# Designing a minibinder against a DUF4304 domain-containing protein

Our target is a DUF4304 domain-containing protein: MISDPLSRKSHEFAQEIQKLLNSTLTQNVRINSAEFPFGQGRLFMVAAGLSRSRLFRTSRFPLRTARGRPEIWMEISFQLHMDLEGEYLTVYKSFVGVFRDETTKVGLVHFDYERDKTDGYPDAHLQVQGYSEFLAELLPDRPLAKLHFPVGGKRFRPCLEDVIEFLIVEDLAQGASGWREALKPGRERFQRKQLRAAMRRNPDIVREFMTDYPLDEA

We start from this minibinder: GFELKGFNDDDEEIELSEDIKELALKVGEKYIKPNGDPAPAKIYKKKLKGKNYKIQLVRLFDNDDDDGEKMIAMIRNLDDPDDEYTPVEITKID

Predicted starting complex, target first:
């Protein structure tokens, strides 16, 4: 039995990710969580390949692909911190990437999120490995993979369910039977949490909206 | 008491040196509660027989293991720049 509530939350998050992936893109991926030492708080990592002997790195895993197509590999990781009140875990960083193989840097796309970035790039961004002739004319020394495409505002990130749908709809991976239904519960929970968090951060906007659209009089 | 299991990079159980065993036992005695519950993850340094060690306590929550959490002490000799962390699983036994 897991000994404390935050540790249980991290484990449940790992279970949800594992179930989601094994219901859609993979067959037998194992997703674990681990709590690492962290200065003034608690830090949990959720990723594939975390084990008693390999705690400082993640593993990539192969995705289901259509017949006759090369295998592609996914790397995911989530870094969870306590919220400011110290009661809940929030995603502080996440990485979802698609690569040619288990080990090389040859990739297709990755989605990065880091809360409260200070380097001027968006908290959530997309990077694509590829070539654009027009980009080469504009910035000869900067490859496409170095551009940080925005995918939301501060503290907004794409959920894993959207990335999974993207891969299947674009025919980069083959979805397991029932994959569309498997995405619905987690997507709904994510959207609800994200909206509620935004409302808590913006009470003035919430009050203005309720004044403009009273629930009992709409 | 405590059961100690050390592992190499290939997840194979290895024999632990007496110094590593002593350090892991001290971690177990100090941080694992009498009911077997571990403390939260921590970093600290410990000196043993004139050598300086860094210890990182990591709690691993294995998705396919109903026993819940595992306590892993990652132990490294700081006086040897080539030394790597030795992962030691610490389990309380009755």
């Amino acid at each position: 039995m897991i000994s404390d509530p935050l540790s249980r939350k991290s484990h449940e998050f790992a279970q949800e990710i594992q179930k989601l992936l094994n219901s859609t893109l993979t067959q037998n991926v194992r997703i674990n969580s681990a709590e690492f030492p962290f200065g003034q708080g608690r830090l949990f990592m959720v990723a594939a390949g975390l084990s008693r002997s390999r705690l400082f790195r993640t593993s990539r895993f192969p995705l289901r692909t259509a017949r006759g197509r090369p295998e592609i590999w996914m790397e995911i990781s989530f870094q969870l911190h306590m919220d400011l009140e110290g009661e809940y875990l929030t995603v502080y960083k996440s990485f979802v990437g698609v690569f040619r193989d288990e080990t090389t840097k040859v990739g297709l796309v990755h989605f990065d999120y880091e809360r409260d970035k200070t380097d001027g790039y968006p908290d959530a961004h997309l990077q694509v490995q590829g070539y654009s002739e027009f980009l080469a004319e504009l910035l000869p020394d900067r490859p496409l993979a170095k551009l940080h495409f925005p995918v939301g505002g501060k503290r907004f990130r794409p959920c894993l369910e959207d990335v999974i749908e993207f891969l299947i709809v674009e025919d980069l991976a083959q979805g397991a039977s029932g994959w569309r239904e498997a995405l619905k519960p987690g997507r709904e929970r994510f959207q609800r949490k994200q909206l509620r968090a935004a409302m808590r951060r913006n009470p003035d906007i919430v009050r203005e909206f309720m004044t403009d659209y009273p629930l009992d009089e709409a | 008491g405590f059961e100690l299991k050390g592992f190499n990079d290939d997840d194979e159980e290895i024999e632990l040196s007496e110094d590593i065993k002593e350090l892991a036992l001290k971690v177990g005695e100090k941080y694992i509660k009498p009911n077997g519950d571990p403390a939260p993850a921590k970093i600290y340094k410990k000196k043993l027989k004139g050598k300086n060690y860094k210890i990182q306590l990591v709690r691993l929550f294995d998705n396919d293991d109903d026993d819940g959490e595992k306590m892993i002490a990652m132990i490294r000799n700081l006086d040897d720049p080539d030394d790597e962390y030795t992962p030691v699983e610490i389990t309380k036994i009755d």

Every structure and binding effect described here is computed rather than measured.

## 1. F61L+D67L+E69D+I72Y

We begin with F61L+D67L+E69D+I72Y, and predicted affinity decreases sharply. Consider what these positions do in the parent sequence, our best design so far. Binder Phe61 nestles among target residues including Ile2, His11 and Phe44, binder Asp67 and Glu69 hydrogen-bond to the target's N-terminal segment, and binder Ile72 touches target Arg52 and Leu55. The variant cannot be placed reliably, so we cannot tell which swap is responsible.

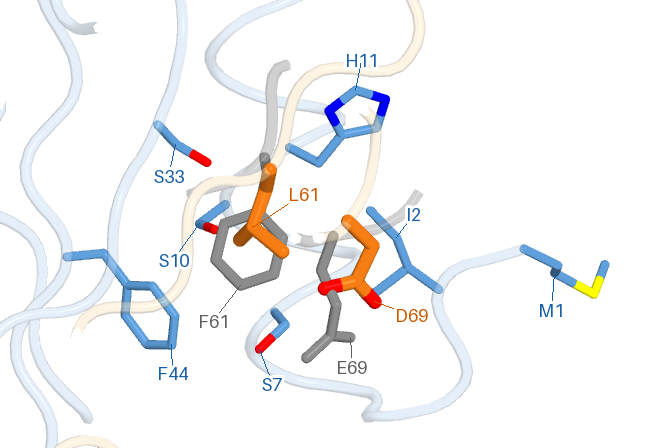
F61L and E69D near target Ile2, Ser7, His11 and Phe44, with old side chains gray, new ones orange and target residues blue. The close-ups each come from a single predicted structure, whose polar contacts are dashed; the text goes by what most predictions agree on, which may be fewer bonds.

## 2. L60F

L60F is disfavored by the calculation. On the binder's third strand, Leu60 rests against target Ser51 and Arg52, and phenylalanine also reaches target Asn32, Leu50 and Leu55. Meanwhile, target Arg52 trades its salt bridge with binder Asp11 for one with binder Asp65. The ring may disturb this target loop more than its extra contacts repay. We keep leucine.

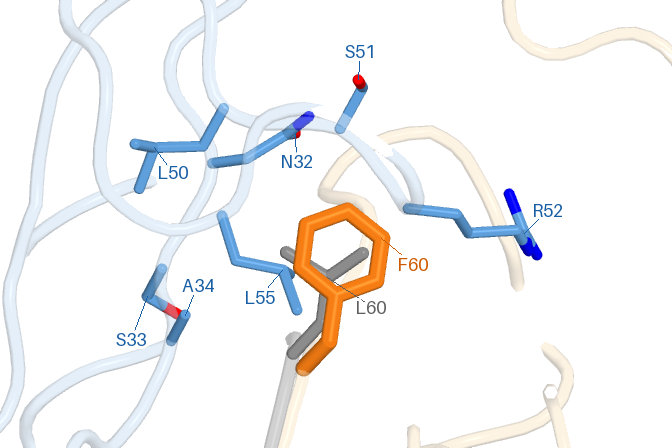
L60F among target Asn32, Leu50, Ser51, Arg52 and Leu55.

## 3. I43T

Next, I43T is predicted to be tolerated, with no clear change. Isoleucine and threonine both meet target Pro37 from the binder's second strand, suggesting that this contact does not need a fully hydrophobic partner. The parent sequence stays.

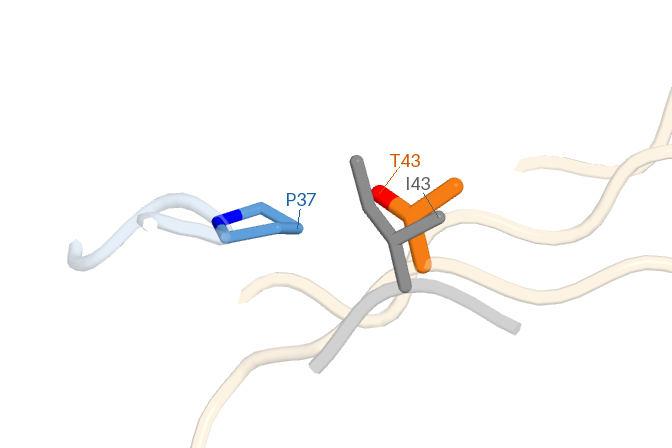
I43T beside target Pro37.

## 4. E89R

With E89R, the modelled interface deteriorates. Glu89, on the binder's fifth strand, forms a salt bridge with target Arg52. The swap puts one positive charge beside another, which probably explains the result, despite a new bridge between binder Asp9 and target Arg57. We retain glutamate.

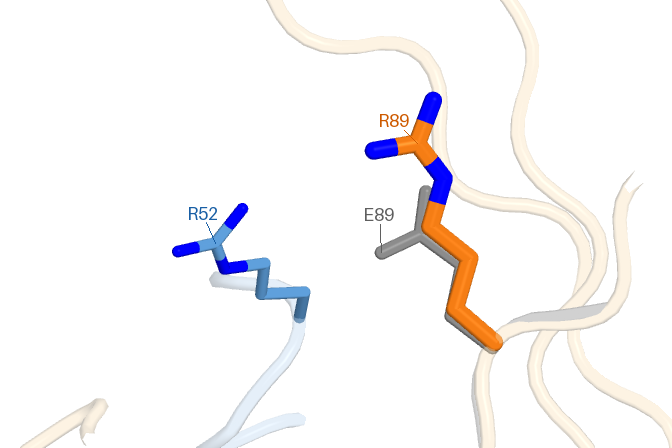
E89R beside target Arg52.

## 5. Q56A+L57Y+R59A+F61Y

Q56A+L57Y+R59A+F61Y brings a large predicted loss. All four swaps lie on the binder's third strand, where Gln56 and Leu57 only graze the target. Binder Arg59, however, forms salt bridges with target Asp4 and Glu35 and hydrogen bonds with target Ser3 and Ser7. Losing that side chain is a plausible cause, but binder Phe61 changes too, and we have no trustworthy complex to inspect.

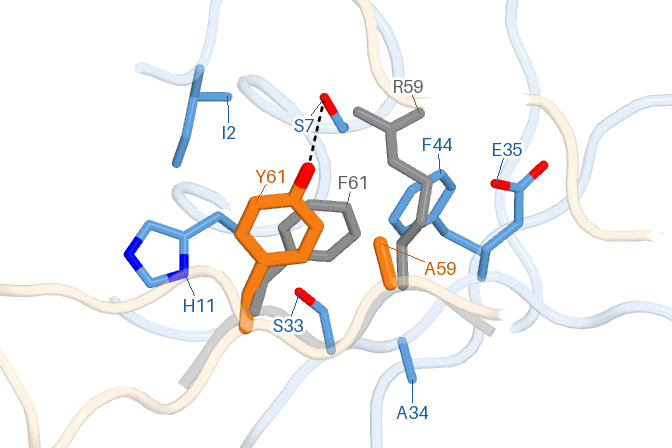
F61Y and R59A near target Ile2, Ser7, His11 and Glu35.

## 6. L57I+D64E+E69Q+P87I

Predicted affinity decreases with L57I+D64E+E69Q+P87I. Binder position 57 remains peripheral, and Glu64 preserves the binder's salt bridge to target Arg30. But binder Gln69 gives up the hydrogen bonds to target Ser3, and binder Ile87 touches target Arg52 where proline touched Ser53. Binder Asp11 and Arg59 also lose hydrogen bonds to those serines. The thinner polar network may be the cost, so we adopt none of these swaps.

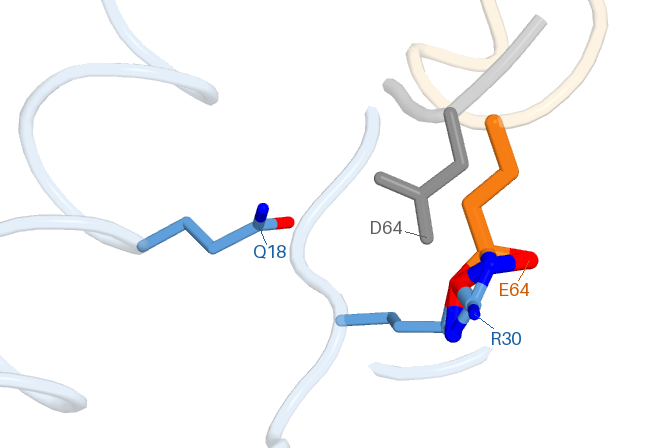
D64E near target Gln18 and Arg30.

## 7. N63Q

N63Q is favored by the calculation and enters the parent sequence. In this binder loop, glutamine keeps asparagine's hydrogen bonds to target Ile31 and Asn32 and still lies against the target helix at Gln15 and Gln18. It loses the contact with target His11 and the hydrogen bond to Gln18, while binder Gln56 gains contact with target Phe56. These changes offer no clear explanation for the gain.

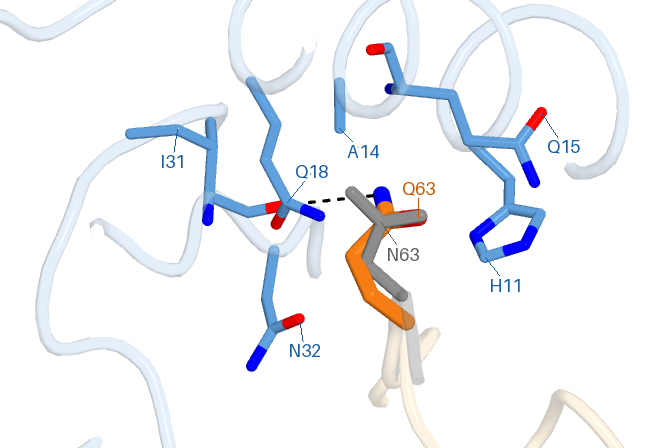
N63Q among target His11, Gln15, Gln18, Ile31 and Asn32.

## 8. F7D

Now take F7D, which is predicted to be severely damaging. Phe7, on the binder's first strand, covers target Arg52 and Ser53. You might expect aspartate to pair with that arginine, but no dependable arrangement emerges. Perhaps the ring's broad surface matters more than charge, either for the interface or for the binder's own fold. Phenylalanine stays.

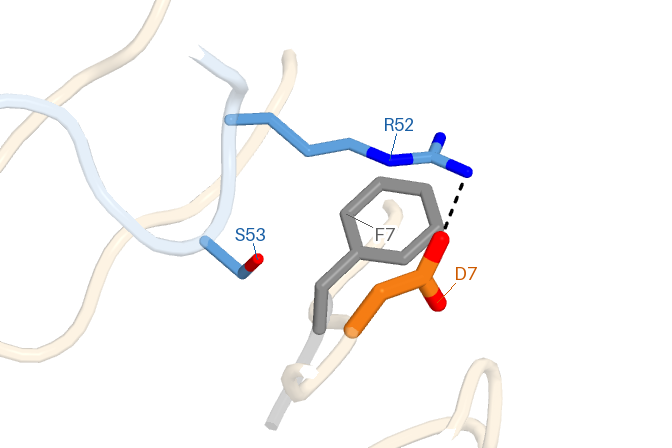
F7D near target Arg52 and Ser53.

## 9. K42M

K42M leaves predicted affinity about where it was. Lysine and methionine alike only brush target Pro37 from the binder's second strand, so this side chain seems to contribute little. We leave the swap behind.

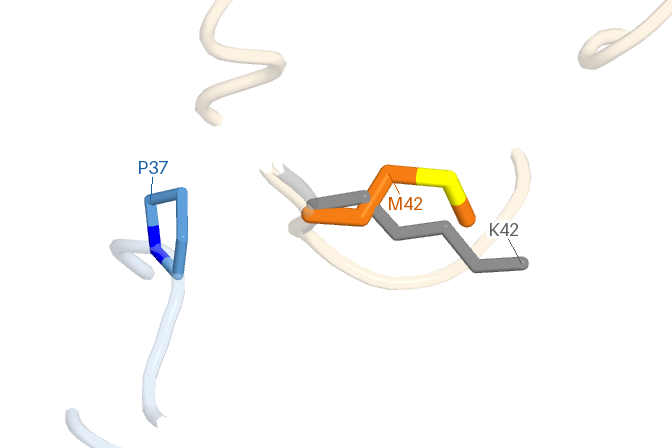
K42M near target Pro37.

## 10. I43Q

With I43Q, predicted affinity increases, and we carry the swap forward. Glutamine touches target Pro37 just as isoleucine does, while binder Asp37 and Glu69 recover contacts with target Ser3. Recall that threonine makes no clear difference here, so polarity alone is an unlikely explanation. The benefit may be indirect.

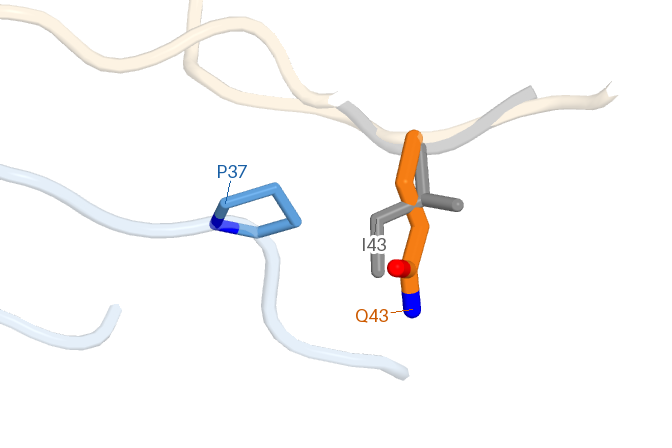
I43Q beside target Pro37.

## 11. F7L+F61D+Q63S+Y85K

The calculation strongly disfavors F7L+F61D+Q63S+Y85K and finds no convincing placement for it. The binder loses three aromatic rings: Phe7 against target Arg52, Phe61 against target Ile2 and His11, and Tyr85 against target Phe56. Binder Gln63, beside the target helix, is shortened too. Putting charges where rings pack is probably costly, though we cannot separate the effects.

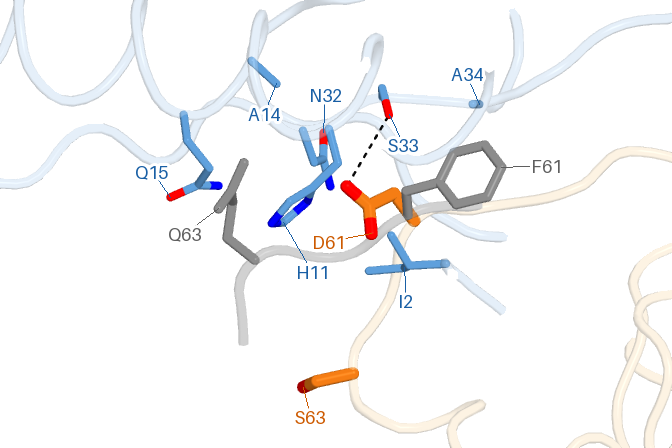
F61D and Q63S near target Ile2, His11, Gln15 and Asn32.

## 12. Q56L+F61Y+D66N+G68V

For Q56L+F61Y+D66N+G68V, the modelled interface deteriorates greatly. Binder Tyr61 keeps the backbone hydrogen bond to target Ser33 but loses phenylalanine's contacts with target Ala34 and Phe44, and several contacts with target Ser3 disappear. Binder Leu56 settles against target Phe56, while binder Asn66 and Val68 make little or no contact. Tyrosine's hydroxyl may suit this site poorly, but the variant does not isolate it. The parent sequence stands.

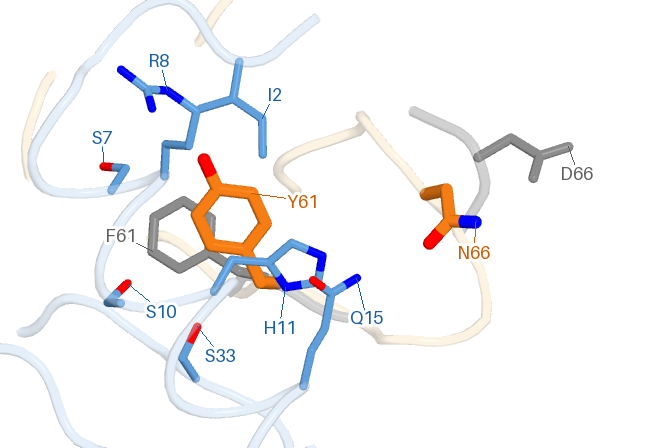
F61Y and D66N near target Ile2, Ser7, His11 and Gln15.

## 13. A41K

The single swap A41K produces a large predicted loss. Ala41, in a binder loop, fits against target Glu35, Phe36 and Pro37, whereas lysine makes no lasting target contact. Binder Lys42 gains a salt bridge to target Glu35, but contacts with target Ser3 and Ser53 are lost. We can infer that there is little room for a long side chain, and we keep alanine.

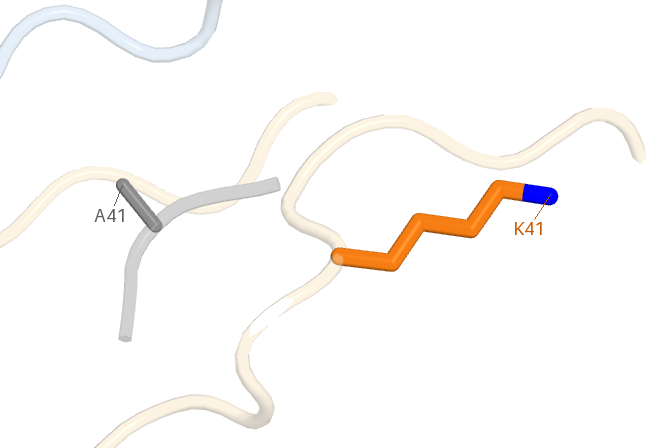
A41K with the old binder laid onto the new pose, and no target residue near enough to be drawn.

## 14. M74R

M74R is predicted to be damaging, so we set it aside. From the binder's fourth strand, both side chains reach target Leu55 and Phe56, but with arginine present, binder Tyr85 no longer touches Phe56. This hydrophobic patch probably suits methionine better than a charged group.

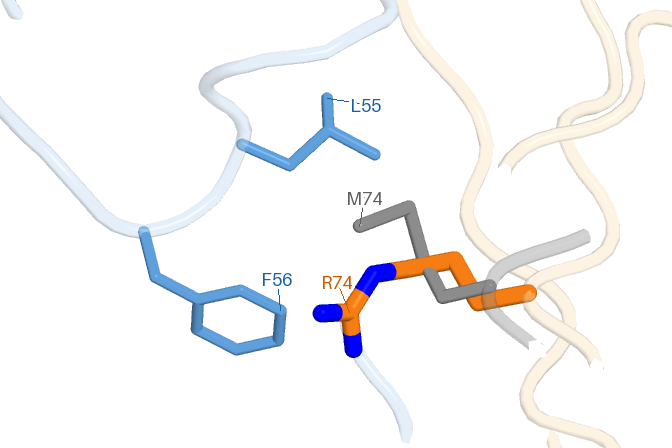
M74R against target Leu55 and Phe56.

## 15. V58H+F61I+G68K+K92L

V58H+F61I+G68K+K92L brings a predicted gain and becomes the parent sequence. Binder His58 keeps valine's contacts with target Phe36 and Leu55, adds target Pro37 and Phe56, and hydrogen-bonds to the backbone of target Glu35. Binder Ile61 covers less than phenylalanine but retains target Ile2, Ser7 and His11, plus the backbone bond to Ser33.

Binder Lys68 hardly reaches the target and Leu92 makes no steady contact, while binder Asp66 gains a hydrogen bond to target His11. Histidine, offering both a ring and a polar group, is a tempting explanation, but the credit belongs to the set.

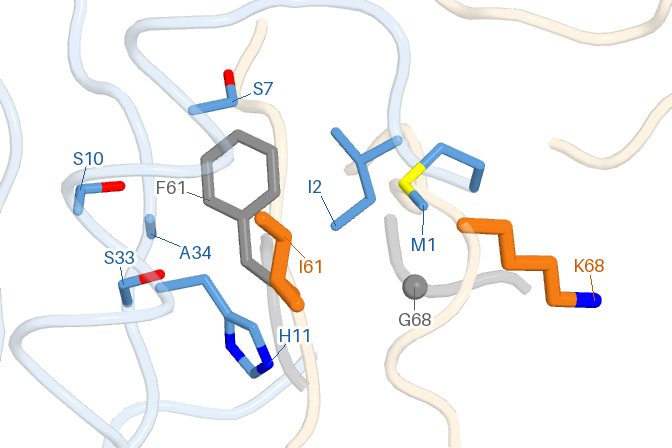
F61I and G68K near target Met1, Ile2, Ser7, His11 and Ser33.

## 16. L60F

When L60F is made in this new background, predicted affinity decreases. Phenylalanine again adds target Asn32, Leu50 and Leu55 to the contacts at Ser51 and Arg52, and binder Asp11 again loses its salt bridge to target Arg52. Seeing this twice strengthens the inference that the ring unsettles the loop's contacts. Leucine remains.

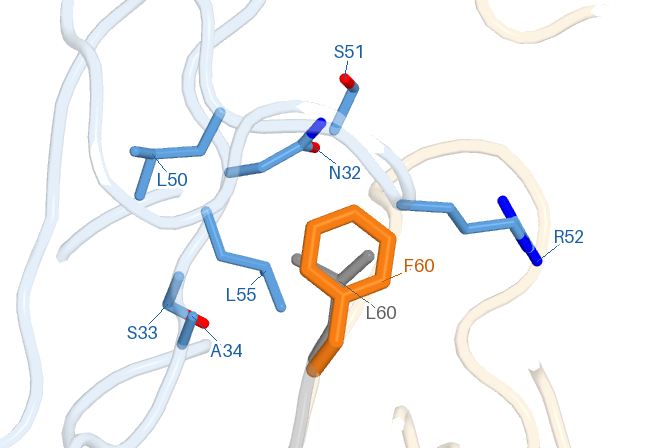
L60F beside target Asn32, Ala34, Leu50, Arg52 and Leu55.

## 17. P40Y+A41Y+I61Q+P87N

P40Y+A41Y+I61Q+P87N is heavily disfavored by the calculation, and we discard it. In the binder, tyrosine replaces the snug Ala41 beside target Phe36, and glutamine replaces the hydrophobic Ile61 beside target Ile2. The binder also loses prolines near target Glu35 and Ser53. Crowding, lost packing or added flexibility could each contribute, but the complex is too uncertain to tell us.

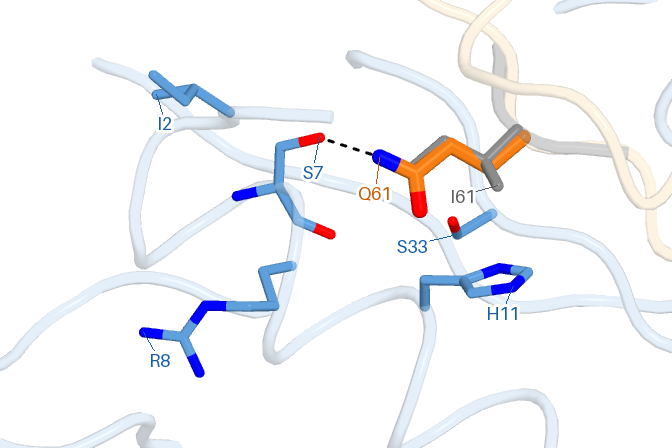
I61Q near target Ile2, Ser7, His11 and Ser33.

## What this target wants

Our best design carries I43Q+V58H+F61I+N63Q+G68K+K92L, and its confidently modelled interface is a large predicted improvement on the start.

Here is its sequence: GFELKGFNDDDEEIELSEDIKELALKVGEKYIKPNGDPAPAKQYKKKLKGKNYKIQLHRLIDQDDDDKEKMIAMIRNLDDPDDEYTPVEITLID

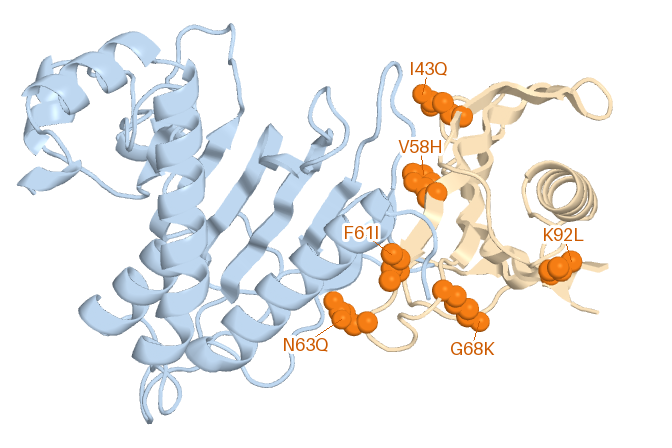
The whole final complex, with the target pale blue, the binder pale orange and side chains that differ from the start as orange spheres.

So what do the predictions favor? At the centre, they favor a binder strand that pairs with the target's backbone at Ser33 and Glu35. In our best design that strand presents His58 to target Phe36 and Leu55, Arg59 to the target's acidic Asp4 and Glu35, Leu60 to target Ser51 and Arg52, and hydrophobic Ile61 to the target helix. Remember that binder positions 58, 59 and 61 change only in combinations, so their individual preferences remain uncertain. Single swaps support glutamine at binder positions 43 and 63 and a small alanine at 41.

Around the target loop from Arg52 to Phe56, the predictions favor acidic partners for the arginine, here binder Asp11 and Glu89, together with nonpolar packing from binder Phe7, Ile72 and Met74.

They argue against giving the binder a ring at 60, a long side chain at 41, an acid at 7 or a positive charge at 74 or 89, even when such a swap creates new contacts.